The target is a HicB-like antitoxin domain protein, with this sequence: MEQRTFTVILQPETDPEFNGYYNAIVPALPGCFSYGANKEEALSNIKEAITVYLEDLESHGEPIPPDTVEQVKVAV

The starting binder is an antibody Fv, with this sequence: VH: EVTLKESGPALVKPTQTLTLTCTFSGFSLDSVVIGVGWIRQPPGKALEWLANIFKDDFKKYNPSLKNRLTISKDTSKNQVVLTMTNMDPVDTATYYCARIYFFGLDVWGQGTMVTVSS VL: DIQMTQSPSSLSASVGDRVTITCLASEDIIGLLAWYQQKPGKAPKLLIYAASILQSGVPSRFSGSGSGTDYTLTISSLQPEDFATYYCQQVLEIPFTFGGGTKVEIK

In silico complex, binder last:
């Protein structure tokens, strides 16, 4: 089993009905989305979503995009 | 085969509440990557997104309509229900339900025309 | 709200022409864009998701490209069944807005 790493962005849900929820997206995989009632659940669910997304890419003969997120330091 | 079908009244009077039911088959709302959305289209105009519902009743609404919309599901019947209060003639449109697969609306119902008139 | 500006609003083309439709987002949508085809009296049909991934069963003459704010749907050789209205939709943040549509007509 080959493992790959993807950057996940967690965004707190702003709807009061879903206070404490997070949305999860993957910048390298457009449309790959999940959510959860807390950070741990959102991260668990995005792993599942990534797995399905990659299987879908393979079934369409599409290449797996690299995770090319970069971090920079700035003086503030 | 994945199918969705909208049902509800074709004619609604102003101020009344619209209730639309989306009955689907060939999938269930048991995966985090699958949802059902509602979209409308006034005659001759562009599409407008209304609401999405996902597994565990997680849902999102168009903010401009949030006070008027309620989306719910009945997993025992493979149904999603949209309720829209205080209908107005400007809400006359074809209403569609569609399956969400990742953020694409990959299968659509045939749509149902709703006319709001006195 | 993210505005989706679609151009042109209409175009006339002949069978066999290469057709290009553009969609401009008011802010970076990081490839979170879908393209739909709609024929009169019919429901929309998904053509492309994630900006560039062709939906299963969609002919290979359709392709999507772009990044950031600028996205393009291309039909490499227009066929008679391609005369329709095309919509883009951003799916980054609510409301998940559609473009105004591009009507492709026979010349």
């Amino acid at each position: 089993m080959e493992q790959r790493t993807f950057t996940v962005i967690l965004q707190p849900e702003t709807d009061p009905e879903f206070n404490g929820y997070y949305n999860a997206i993957v910048p390298a995989l457009p449309g790959c989305f999940s959510y959860g009632a807390n950070k741990e659940e959102a991260l668990s669910n995005i792993k599942e979503a990534i797995t399905v997304y990659l299987e879908d890419l393979e079934s369409h003969g599409e290449p797996i995009p690299p995770d090319t997120v970069e971090q920079v330091k700035v003086a503030v | 085969e994945v199918t969705l079908k909208e049902s509800g009244p074709a004619l609604v009077k102003p101020t009344q509440t619209l209730t639309l039911t989306c009955t689907f088959s060939g999938f269930s709302l048991d995966s985090v990557v699958i949802g059902v959305g509602w979209i409308r289209q006034p005659p001759g105009k562009a599409l407008e997104w209304l609401a999405n519902i996902f597994k565990d009743d997680f849902k999102k609404y168009n903010p401009s309509l949030k006070n008027r919309l309620t989306i719910s599901k009945d997993t025992s019947k493979n149904q999603v229900v949209l309720t829209m209060t205080n209908m107005d003639p400007v809400d006359t449109a074809t209403y569609y339900c569609a399956r969400i697969y990742f953020f694409g609306l990959d299968v659509w119902g045939q749509g149902t025309m709703v006319t709001v008139s006195s | 709200d993210i505005q989706m500006t679609q151009s042109p609003s209409s175009l006339s083309a002949s069978v066999g022409d290469r057709v290009t439709i553009t969609c401009l987002a008011s802010e970076d949508i990081i490839g979170l864009l879908a393209w739909y085809q709609q024929k009169p009296g019919k429901a929309p049909k998904l053509l492309i998701y994630a900006a560039s991934i062709l939906q299963s069963g969609v002919p290979s003459r359709f392709s999507g490209s772009g990044s950031g704010t600028d996205y393009t749907l291309t039909i490499s050789s227009l066929q008679p069944e391609d005369f329709a209205t095309y919509y883009c939709q951003q799916v980054l943040e609510i409301p998940f807005t559609f473009g105004g549509g591009t009507k492709v007509e026979i010349k």

Binder residues are marked HC (heavy chain) or LC (light chain) and numbered sequentially along each chain. At the starting site, CDR-H2 covers the target's aromatic strand residues Y21, F33 and Y35 and reaches a loop carrying E13 and F18. CDR-H3 lies against the target helix around V52 and the loop at G31, while the LC meets neighboring target P30. All structures and binding outcomes here are computational predictions, not measurements.

Problem 1. In CDR-H3, how does HC F to H at position 102 compare with the start?

Solution. Predicted binding is unchanged, and the start remains the incumbent. Histidine keeps the phenylalanine's contacts with target G31, V52 and Y53, gives up C32 and A49, and hydrogen bonds to target D56. The polar gain may offset the lost packing.

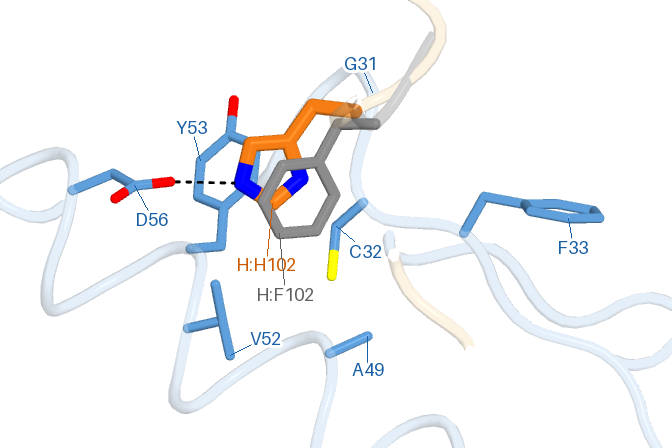
HC F to H at position 102, with the old side chain gray, the new one orange and target residues, including V52, Y53 and D56, blue. Only one of the repeated predictions is pictured each time, with dashes for its possible hydrogen bonds; some don't hold up in repeat predictions, and the text doesn't count them.

Problem 2. What follows from LC S to N at position 56, in CDR-L2?

Solution. The mutation is predicted to be neutral and is not kept. Serine only grazes target H60, whereas asparagine rests against it and forms a hydrogen bond. That bond may do little more than replace bonds to water.

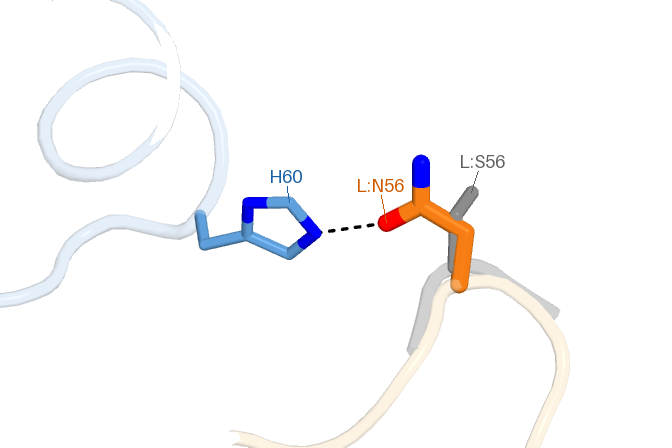
LC S to N at position 56, beside target H60.

Problem 3. How does HC K to Y at position 59, in CDR-H2, fare?

Solution. It ranks about level with the incumbent, which stays. Tyrosine retains the lysine's contact with target F18 and adds packing and a hydrogen bond to target E17. Among other shifts, HC K60 loses its hydrogen bond to target N23, so gains and losses may cancel.

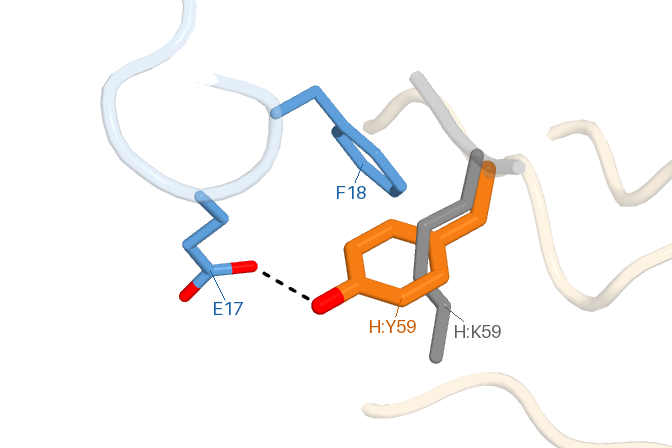
HC K to Y at position 59, with target E17 and F18.

Problem 4. This step makes HC F to Y at position 54, also in CDR-H2. What is the effect?

Solution. The change is predicted to be harmless but brings no gain, and it is dropped. Either ring lies against target F33 and Y35, and the added hydroxyl finds no evident partner.

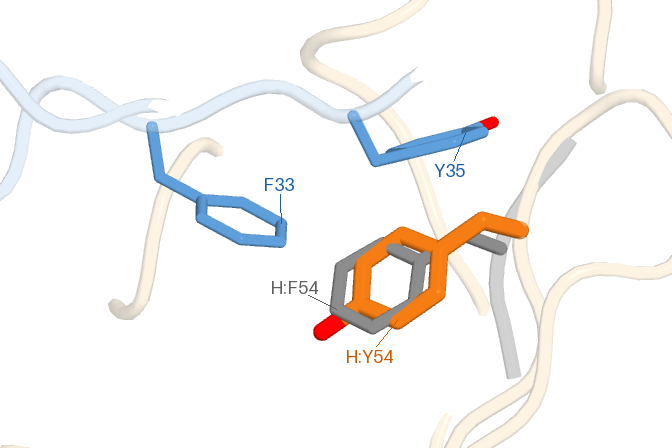
HC F to Y at position 54, with target F33 and Y35.

Problem 5. What does LC L to W at position 32, in CDR-L1, do?

Solution. Predicted binding is greatly improved, and this variant becomes the incumbent. Leucine reaches only target P30, but tryptophan spreads across I25, L29, P30, G31 and C32. Its broad, flat ring probably suits this largely nonpolar patch, where glycine leaves the backbone accessible. Elsewhere, LC I30 gains contact with target P27 and LC I53 with target H60 and E62, while HC F103 leaves target G31.

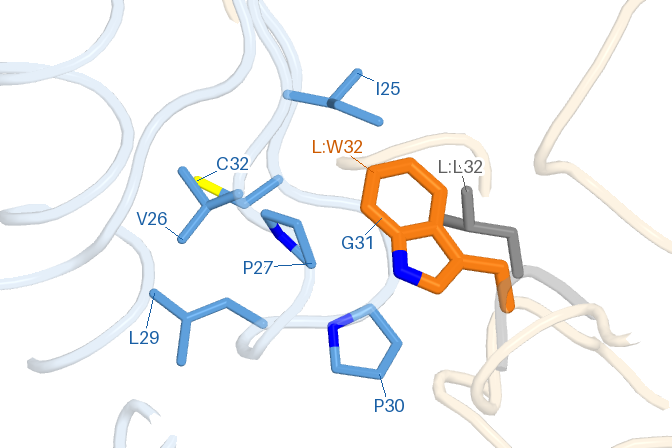
LC L to W at position 32, with target I25, P27 and L29 through C32.

Problem 6. Next door in CDR-L1, how does LC G to L at position 31 rank?

Solution. It roughly ties with the incumbent, so glycine stays. Leucine turns a glancing contact with target P30 into real packing, but LC W32 already covers that proline, perhaps leaving little to gain.

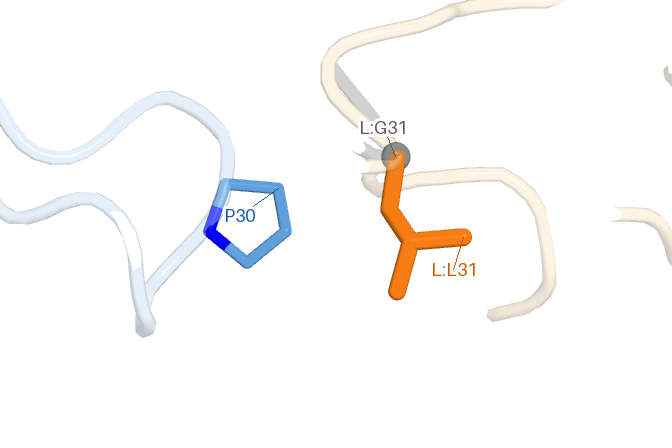
LC G to L at position 31, beside target P30.

Problem 7. What is the outcome of HC D to N at position 56, in CDR-H2?

Solution. The step is predicted to be neutral and is set aside. Aspartate sits near another negative charge, target E41. Asparagine removes that pairing but makes no lasting target contact, and HC K60 loses its packing against target F33. The repulsion may cost little to begin with.

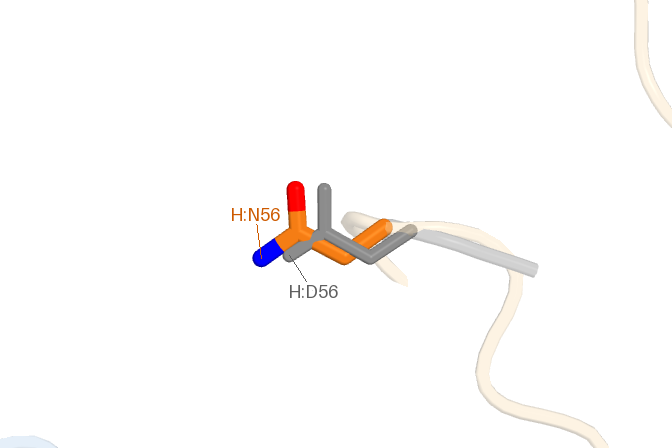
HC D to N at position 56, with no target residue near enough to be drawn.

Problem 8. How does LC W to M at position 32, in CDR-L1, compare with the incumbent?

Solution. It ranks lower, and tryptophan is retained. Methionine, like the earlier leucine, contacts only target P30, forfeiting I25, L29, G31 and C32. This suggests that hydrophobicity alone is not enough and that the breadth of the ring matters.

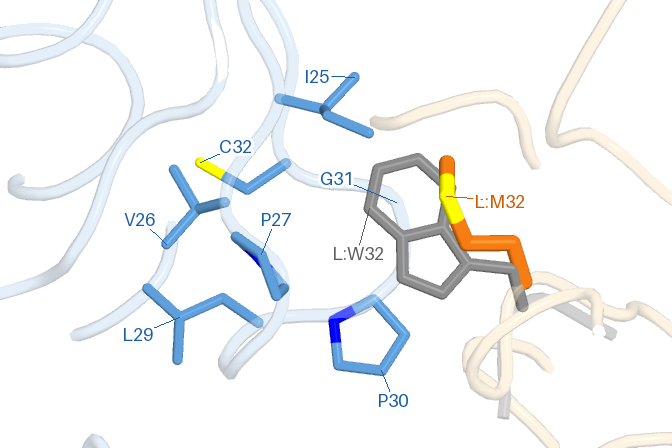
LC W to M at position 32, with target I25, P27 and L29 through C32.

Problem 9. In CDR-H1, what comes of HC V to M at position 32?

Solution. Predicted binding is unchanged, so valine remains. The longer methionine keeps the contact with target N45 and extends to Y35. LC W32 also gains a hydrogen bond to the backbone of target P27, and HC D56 is no longer near target E41. These contacts do not explain the lack of improvement.

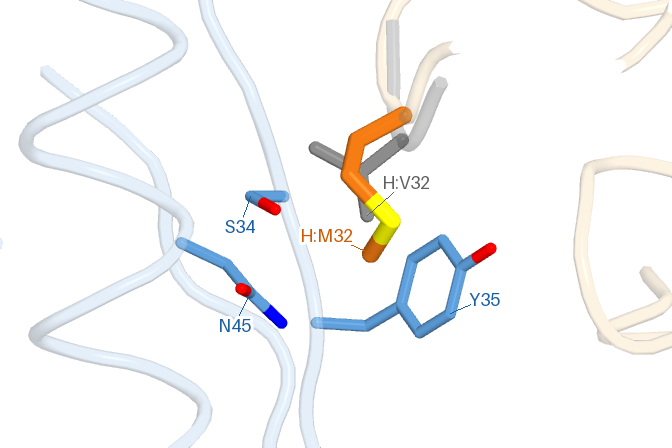
HC V to M at position 32, with target S34, Y35 and N45.

Problem 10. What happens with LC G to Y at position 31, in CDR-L1?

Solution. This mutation is predicted to be neutral, and the incumbent stands. Tyrosine settles against target P30, which glycine merely brushes, while LC W32 loses target C32. As with leucine, extra bulk here seems to add little.

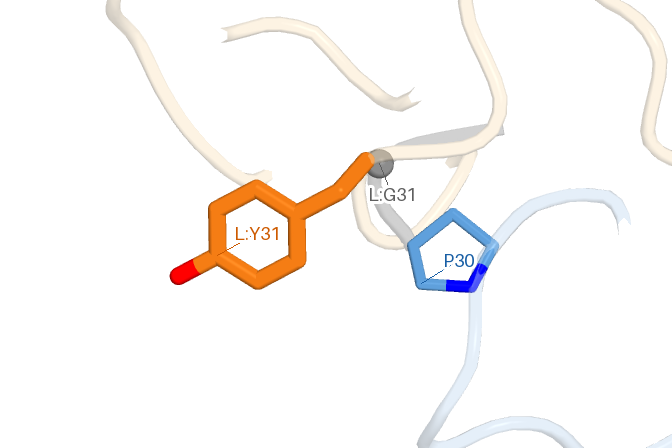
LC G to Y at position 31, beside target P30.

Problem 11. How does HC G to F at position 104, in CDR-H3, fare?

Solution. It is predicted to be beneficial and is carried forward. Glycine has no stable contact with the target, whereas phenylalanine lies on target P30 and G31. LC W32 also gains packing against target P27 and a hydrogen bond to its backbone. The two chains now bring rings to the same loop, plausibly burying it more completely.

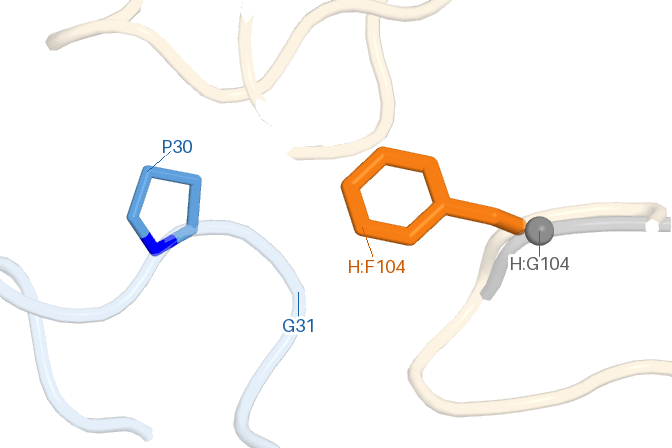
HC G to F at position 104, with target P30 and G31.

Problem 12. What does HC F to D at position 58, in CDR-H2, do?

Solution. Predicted binding is sharply reduced, and the mutation is rejected. In the incumbent, phenylalanine nestles among target E13, F18, Y21, F33 and Y35. Aspartate keeps only Y35 and puts a negative charge near target E13. Lost aromatic packing and repulsion probably both contribute.

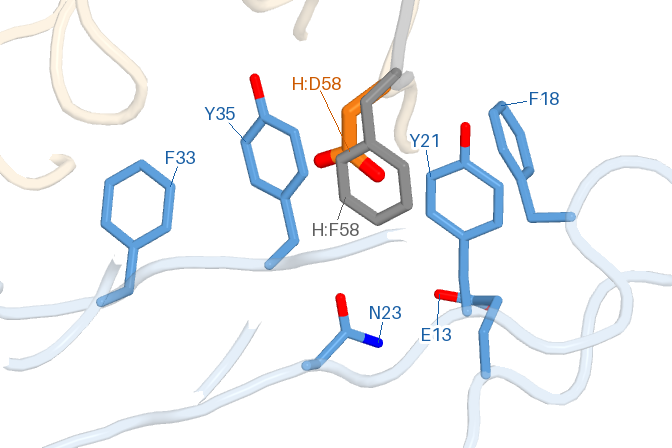
HC F to D at position 58, with target E13, F18, Y21, F33 and Y35.

Problem 13. This step combines HC K to L at position 55 and HC D to Y at position 57, in CDR-H2, with LC I to Y at position 30, in CDR-L1. How does it rank?

Solution. The set is predicted to be deleterious, and none of it is kept. HC L55 rests against target Y35 but lacks the backbone hydrogen bond that the lysine makes there. HC Y57 meets target Y21, where the aspartate only skims F18. LC Y30 trades the isoleucine's packing on target P27 for faint contact with P27 and P30, and HC F58 loses target E13. No single mutation can be blamed.

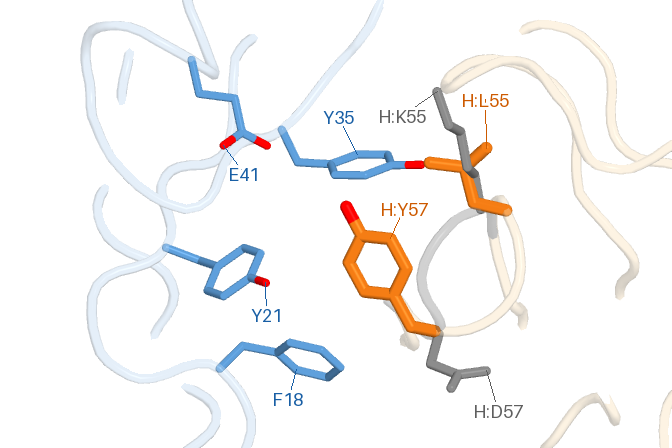
HC K to L at position 55 and D to Y at position 57, with target F18, Y21, Y35 and E41.

Problem 14. This step combines HC F to Q at position 103, in CDR-H3, with LC I to Y at position 53 and LC L to N at position 54, in CDR-L2. What is the result?

Solution. The variant ranks higher and becomes the incumbent. HC Q103 keeps the phenylalanine's contact with target F33 and adds G31. LC Y53 lies against target L57 and E62, where isoleucine meets H60 and E62, and LC N54 gives up a marginal contact with target H60. Target D56 now hydrogen bonds to HC Y101 instead of LC Y49, while HC V32 and LC W32 lose some packing. The fit along the target helix may be better, but the credit belongs to the set as a whole.

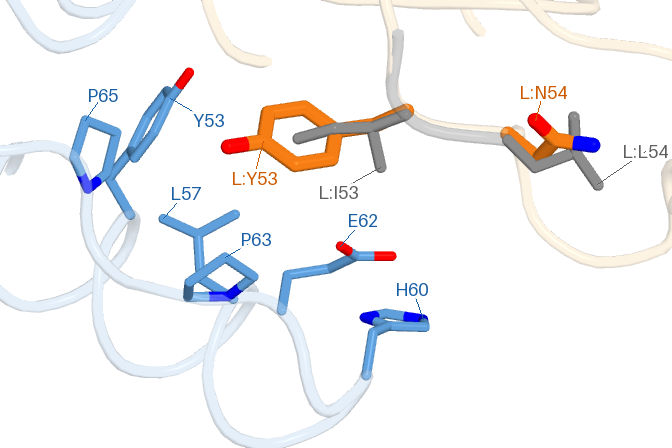
LC I to Y at position 53 and L to N at position 54, with target residues including L57, H60 and E62.

Problem 15. In CDR-H3, what follows from HC F to S at position 102?

Solution. The mutation is predicted to be harmless, though without a gain, so phenylalanine stays. Its ring contacts target G31, C32, A49, V52 and Y53, whereas serine scarcely reaches G31 and Y53. New contacts of HC V32 with target E48 and HC V33 with target V52 may compensate. Since histidine also ties, this well-packed ring appears replaceable.

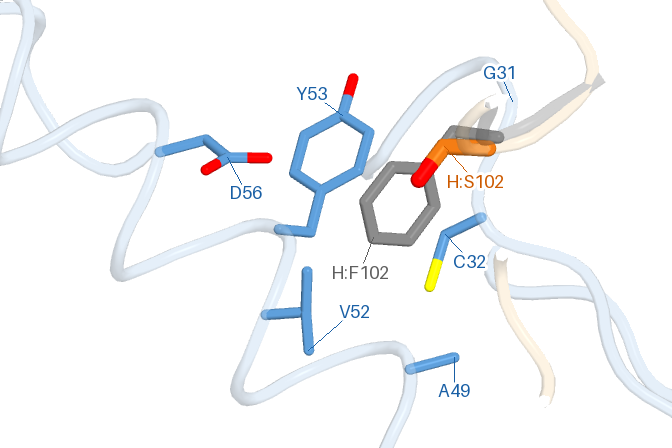
HC F to S at position 102, with target G31, C32, A49, V52, Y53 and D56.

The best design overall comes from step 14 and carries LC W32, LC Y53, LC N54, HC Q103 and HC F104. It ranks far higher than the start, and its interface is predicted with confidence.

Its sequence is: VH: EVTLKESGPALVKPTQTLTLTCTFSGFSLDSVVIGVGWIRQPPGKALEWLANIFKDDFKKYNPSLKNRLTISKDTSKNQVVLTMTNMDPVDTATYYCARIYFQFLDVWGQGTMVTVSS VL: DIQMTQSPSSLSASVGDRVTITCLASEDIIGWLAWYQQKPGKAPKLLIYAASYNQSGVPSRFSGSGSGTDYTLTISSLQPEDFATYYCQQVLEIPFTFGGGTKVEIK

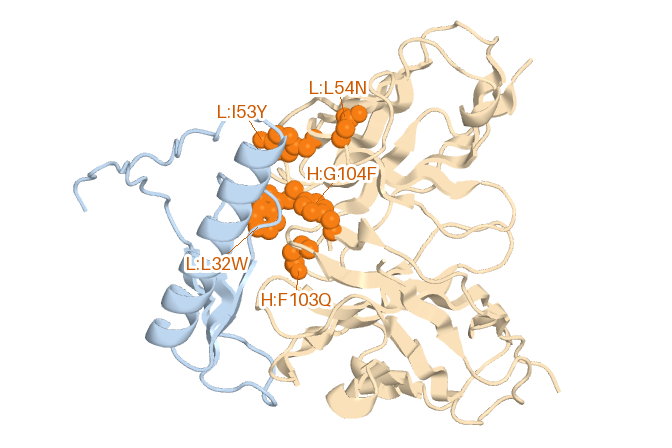
The final complex, with the target pale blue, the binder pale orange and side chains that differ from the start as orange spheres.

Against this target, the predictions favor aromatic side chains on two patches. The target loop around P30 and G31 is best served by tryptophan at LC 32 together with phenylalanine at HC 104. The cluster of target F18, Y21 and Y35 favors phenylalanine at HC 58, with either phenylalanine or tyrosine nearby at HC 54. Modelled salt bridges from HC K59, K60 and K66 to target E17, E13 and D15 border that cluster, although HC 59 also accepts tyrosine. HC Q103, LC Y53 and LC N54 are favored as a group.

HC 102 tolerates smaller, polar residues, and added contacts at LC 31, LC 56 or HC 32 bring no predicted gain. The predictions argue against leucine or methionine at LC 32, against the combination of HC L55, HC Y57 and LC Y30, and strongly against aspartate at HC 58, beside target E13.